# Design review: a minibinder for ribosome-binding factor A

The target was ribosome-binding factor A from an unclassified Candidatus Omnitrophota.

Target sequence: MGGTRPERVANEMREYISAIIREDLKDPRIGFVTITRIEVTPDIRNAKVFFSVLGNKEEKAQTTEGLNSATGFIRKMLGVKMRIKFIPELMFKLDESAEYSLHLSQIFDKIKKEKEKDR

Starting binder: SQAERLERNSIALGAEIRRLRRSREAASPEVRYVNDVDILVLIELRETLKRAPSERLLRLAEKVLREAQ

The predicted pose of the binder on its target:
Amino acid sequence: MGGTRPERVANEMREYISAIIREDLKDPRIGFVTITRIEVTPDIRNAKVFFSVLGNKEEKAQTTEGLNSATGFIRKMLGVKMRIKFIPELMFKLDESAEYSLHLSQIFDKIKKEKEKDR
Amino acid sequence: SQAERLERNSIALGAEIRRLRRSREAASPEVRYVNDVDILVLIELRETLKRAPSERLLRLAEKVLREAQ
């Protein structure tokens, strides 16, 4: 895994955060979450954790609330797993680019397929 | 059975991941990011089903796969 130190920390964090959310969080507000990317500051003190949720607006809002209420717990678990001296402060943000999700991509593919068949 | 659904869903999710990876190379940067997000979602779903299967997750996977068709 190449890249700068913040990039390497971000990549490692994504793997562990995904596992922590899947295995260690039991908050019913948290739906099905996928961590899409993490932006770590150059000094490795702050991290923006972008995620997507399979669900409607209400499920997305509840998931965002649940994840951000759990930042302290998640950071504590990262400290156990990653063995780096200082774990960045976390802020969970819904990935707005995920609005081009499976649904939109599949709609475009479906329209293209129908035009090809219509010939 | 639940075991048969799990195997079928796991195979179908893997196939869709491979399809998206193949189509990614021709995509514009904006479509490529969307494809990468979709790939990550499918990977996470397949991994979660493998480690902790449930009826809810099976239904979610089946819904996702239907919308992929």

All structures and binding effects described here came from computation rather than measurement.

## 1. V41E

The predicted consequence of V41E was much weaker binding than in the starting design. V41, in binder helix 2, had rested against target T34 and L54, whereas the mutant could not be placed reliably. Burying a charge there may have been too costly in this sequence background. The starting design remained the current lead.

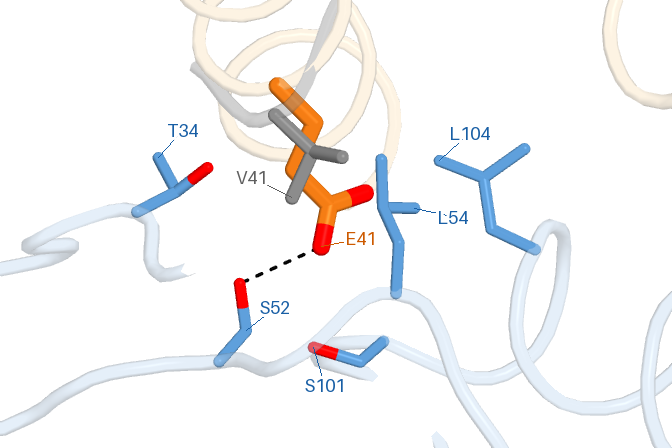
V41E near target T34, S52 and L54, with the old side chain in gray, the new one in orange and target residues in blue. In every panel, a dashed line is a polar contact in that particular model; the text follows the consensus of the predictions, so the two can differ.

## 2. K63R

Mutant K63R had a predicted affinity similar to the current lead's. K63, in binder helix 3, had no consistent partner, while arginine reached target I111. That contact brought no evident benefit, and the swap was not kept.

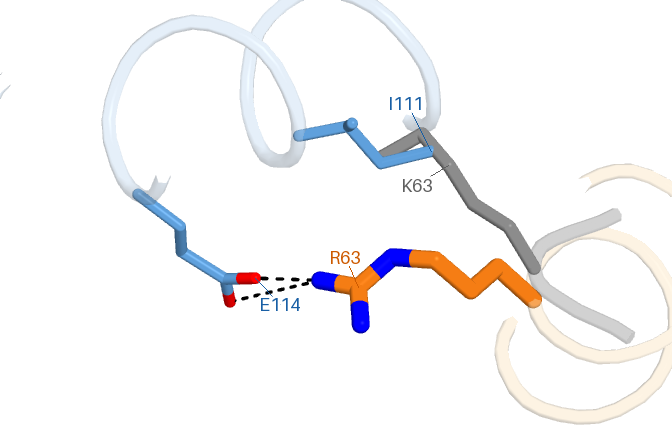
K63R near target I111 and E114, with the old binder overlaid on the new pose.

## 3. Y33D/T48M

In the Y33D/T48M mutant, modelled recognition of the target was far poorer. On binder helix 2, Y33 had hydrogen-bonded to target R37 and D95 and lain against D95 and S97, while T48 had met target R22 and F32. No dependable pose emerged. Replacing the ring with an acid beside target D95 was a plausible cause, but neither swap was tested alone.

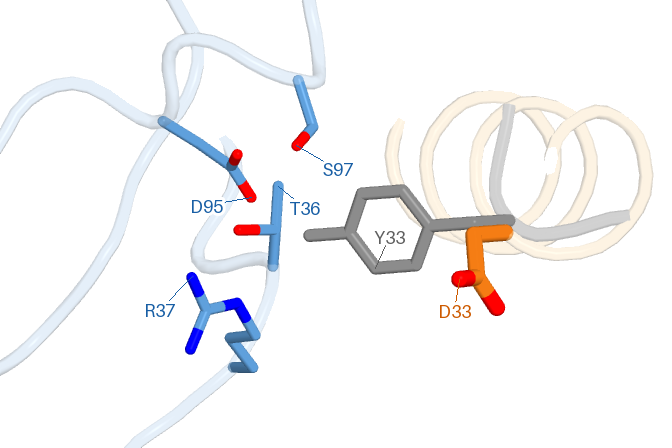
Y33D near target R37, D95 and S97, with the mutant overlaid on the earlier pose.

## 4. E44W/E67H

Given E44W/E67H, binding was expected to be greatly diminished. E44, in binder helix 2, had formed a salt bridge with target R22 and leaned on F32; E67, in helix 3, had only grazed target H103. The mutant's placement was uncertain. Losing the salt bridge seemed the likelier cause, although the swaps could not be separated.

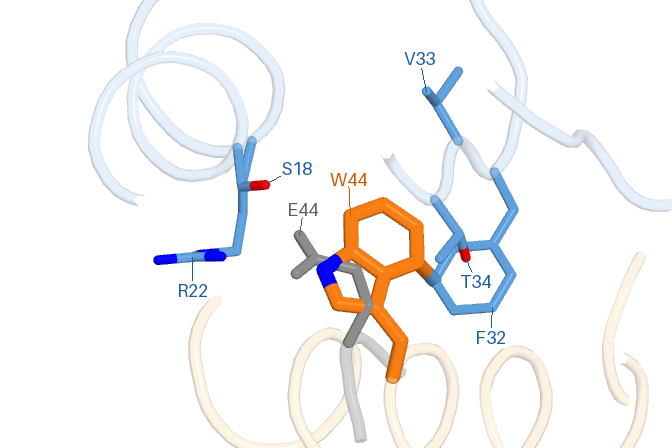
E44W near target R22, F32 and T34.

## 5. L57F

Within the binder, L57F increased predicted affinity. This helix 3 position touched target F32 before and after the swap, and binder E47 gained a contact with target R22. An aromatic ring may have fitted against F32 better than leucine did. The mutant became the current lead.

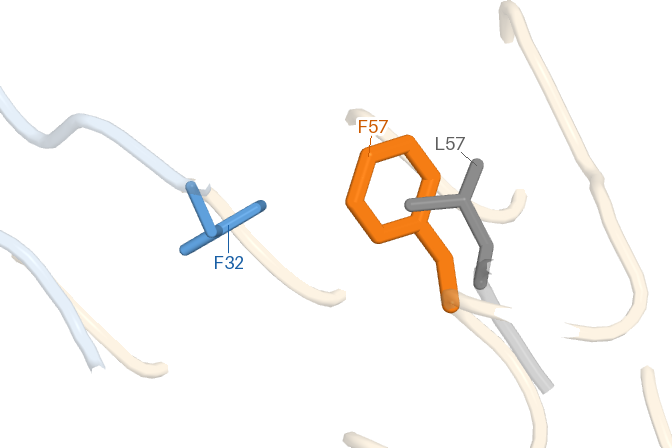
L57F beside target F32.

## 6. D38R/K63R

The computed consequence of D38R/K63R was weakened binding. In binder helix 2, D38 had touched target L104; R38 instead met Y100 and hydrogen-bonded to the backbone of A98. Binder position 63 traded a marginal contact with target I111 for one with L102. As the pose moved, binder V34 and V64 gained packing, but E47 and T48 lost theirs against target R22, which may have outweighed the gains.

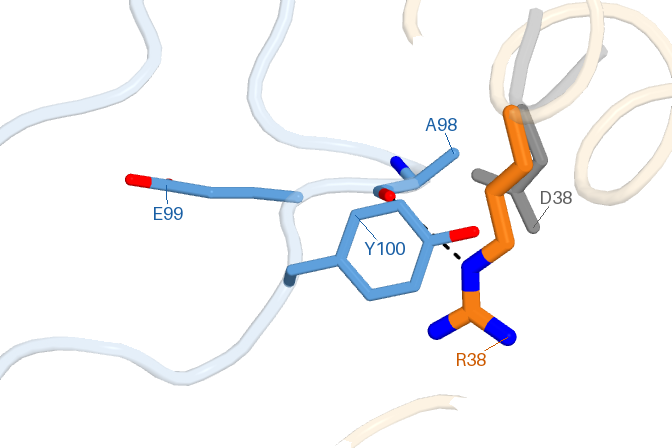
D38R near target A98, E99 and Y100, with the old binder overlaid on the new pose.

## 7. D38R/V41E

Mutant D38R/V41E had higher predicted affinity than the current lead. Both positions left target L104 as the binder repositioned. R38 settled against target L54, while E41 kept valine's contacts with target T34 and L54 and added a hydrogen bond to S52. Binder E44 also gained a hydrogen bond to target T34, and binder L40 moved from T36 to T34.

Each swap had fared badly in another setting, so the benefit appeared to depend on context, perhaps on a pose that gave the glutamate a polar partner. Binder F57, absent from the first V41E mutant, may also have mattered. Both swaps were carried forward.

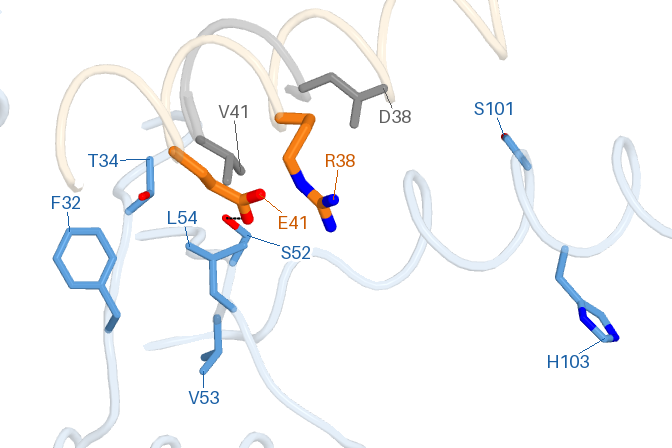
D38R/V41E near target T34, S52 and L54.

## 8. R38W

In the R38W mutant, predicted recognition was poorer. Tryptophan still lay against target L54, but the binder moved, its V34 reaching target S101 and its T48 losing packing against target R22. Arginine's flexibility, or its positive charge a helical turn from binder E41, may have suited this pose better.

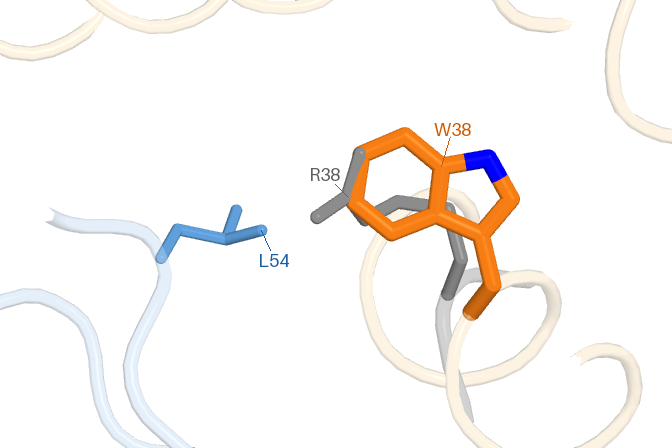
R38W beside target L54.

## 9. L45G

Given L45G, the expectation was for sharply diminished binding. L45, in binder helix 2, had pressed against target F32, and without it no convincing bound arrangement was found. Glycine removed that hydrophobic side chain and may also have destabilized the helix.

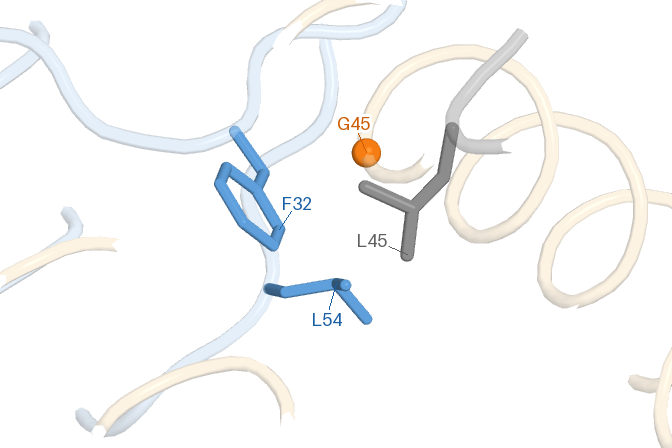
L45G near target F32 and L54.

## 10. E44R/F57L

Within the binder, E44R/F57L greatly decreased computed affinity. Both positions still touched target F32, but R44 put a positive charge beside target R22, where E44 had made a salt bridge. The hydrogen bonds from binder position 44 to target T34 and from binder T48 to target R22 disappeared. Repulsion probably contributed, as did the undoing of the earlier L57F gain, though their shares were unknown.

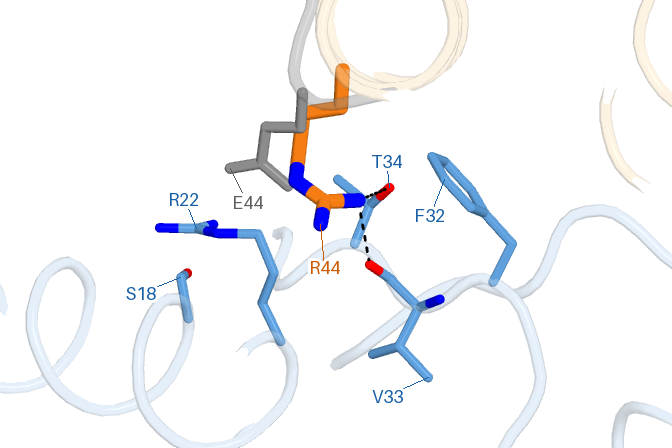
E44R near target R22, F32 and T34.

## 11. R51K

The modelled consequence of R51K was preserved binding. R51, in binder helix 2, had formed a salt bridge with target E23, which lysine only brushed. That bridge therefore seemed to contribute little. The current lead kept R51.

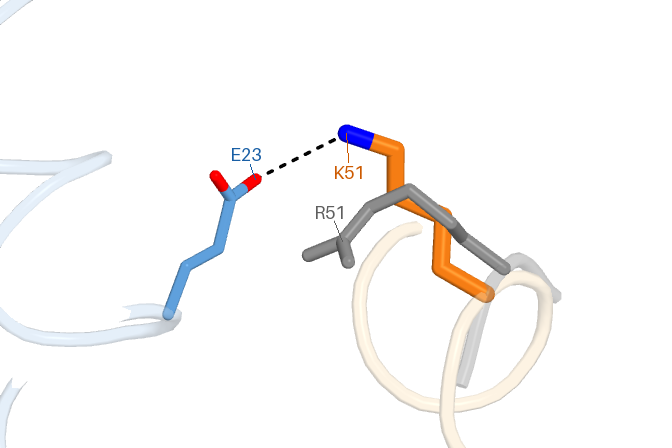
R51K beside target E23.

## 12. N35I

Mutant N35I showed higher computed affinity than the current lead. N35, in binder helix 2, had made no lasting contact, and isoleucine only skimmed target L104. The pose adjusted, however, bringing binder V37 against target A98 and binder E44 into packing contact with target T34. The slight direct contact hardly explained the gain, which may have been indirect. This mutant became the current lead.

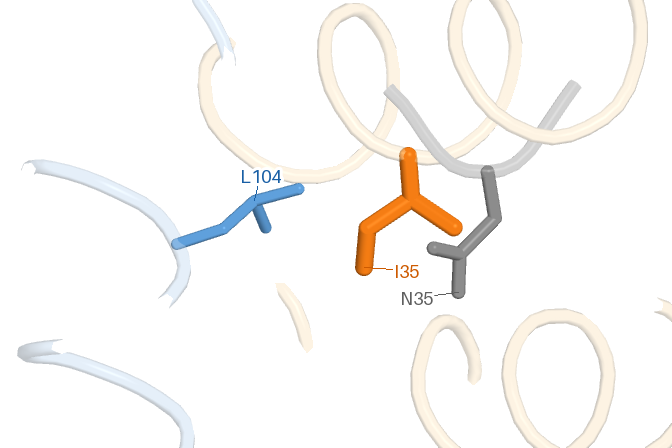
N35I beside target L104.

## 13. L60F

In the L60F mutant, recognition was predicted to be poorer. L60, in binder helix 3, had spanned target F32 and L54, whereas phenylalanine met G31 and F32. Binder R38 also lost its packing against target L54, as did E44 against target T34. The larger ring apparently fitted poorly between F32 and L54.

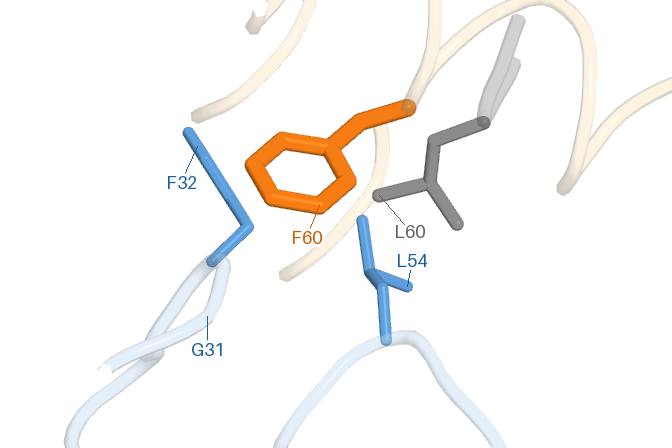
L60F near target G31, F32 and L54.

## 14. V64E

Given V64E, binding was expected to be diminished. V64, in binder helix 3, had scarcely reached target L54. Glutamate made fuller contact, but binder Y33, R38 and E44 lost packing against target A98, L54 and T34, respectively. A carboxylate beside leucine, with no evident polar partner, was probably unfavorable.

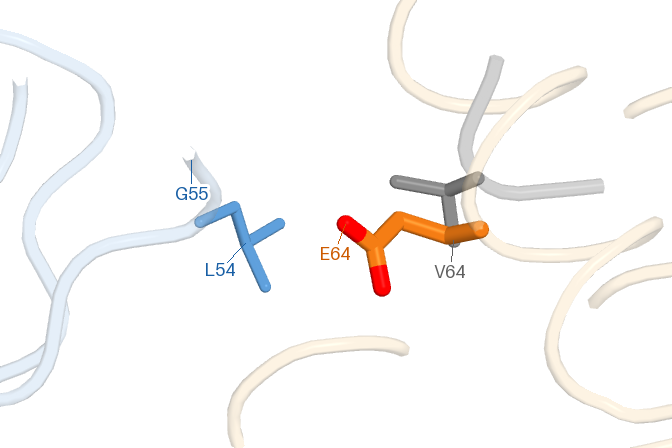
V64E near target L54 and G55.

## 15. E41S

Within the binder, E41S left predicted affinity about the same. Serine stayed against target L54 and hydrogen-bonded to T34 instead of S52. In the altered pose, binder V31 reached target S101, binder V34 exchanged target A98 for L102, and binder E44 lost packing against target T34. One hydrogen bond may have substituted for the other. The current lead kept E41.

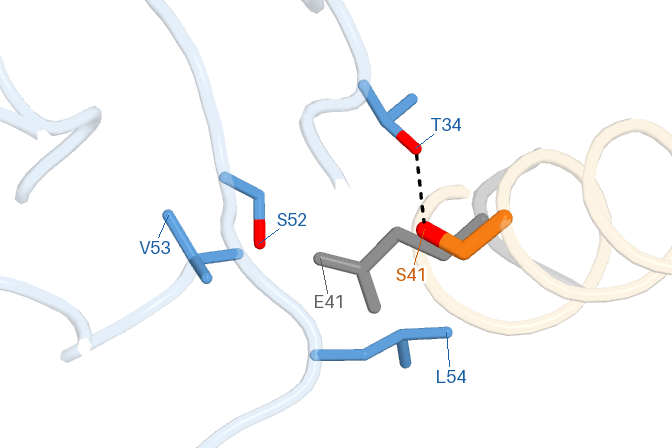
E41S near target T34, S52 and L54.

## 16. E41H/L60W

The predicted consequence of E41H/L60W was much weaker binding. H41 hydrogen-bonded to target T34 and S52 and also touched V53 and L54, while binder K63 gained a salt bridge with target E59. Those contacts did not explain the decline. W60, like F60 before it, gave up target L54 for G31, suggesting excess bulk there, although histidine's effect was not isolated.

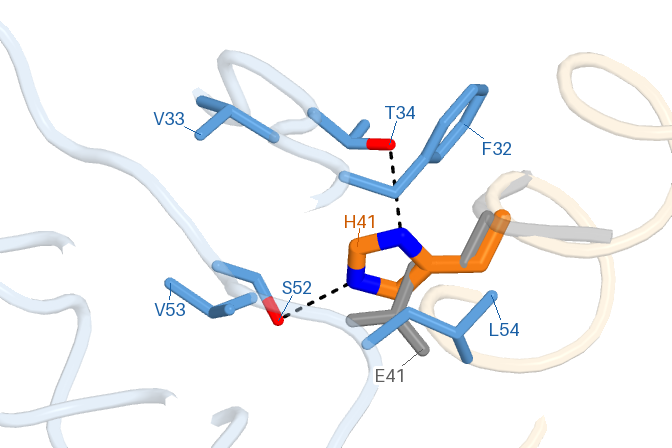
E41H near target T34, S52, V53 and L54.

## The final design and what the target favored

The best design in the series carried N35I/D38R/V41E/L57F. It was predicted to bind far better than the start, with a confidently modelled interface.

Final binder: SQAERLERNSIALGAEIRRLRRSREAASPEVRYVIDVRILELIELRETLKRAPSERFLRLAEKVLREAQ

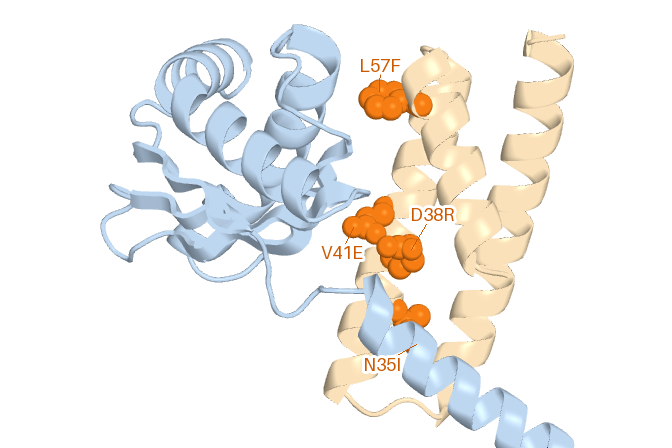
The final complex, with the target in pale blue, the binder in pale orange and side chains that differ from the start as orange spheres.

The predictions favored hydrophobic cover for target F32 and L54: leucine at binder position 45, phenylalanine at 57, and leucine at 60 to reach both. Beside this patch they favored glutamate at binder position 44, paired with target R22 and T34, with binder T48 also engaging R22. Further along the helix, binder Y33 offered a ring and a hydrogen bond to target D95. The evidence for positions 33, 44 and 48 came only from double mutants.

Binder R38 and E41 were favored as a pair, and in that setting serine served about as well at 41, where it too found a hydrogen bond. Isoleucine was preferred to asparagine at binder position 35, while lysine and arginine were comparable in single swaps at 51 and 63.

The predictions argued against glycine at binder position 45, aromatic bulk at 60, tryptophan at 38, an acid at 64, and a positive charge facing target R22. They also cautioned against judging a swap by its new contacts alone, since several mutants that gained contacts gave up others and were predicted to bind more weakly.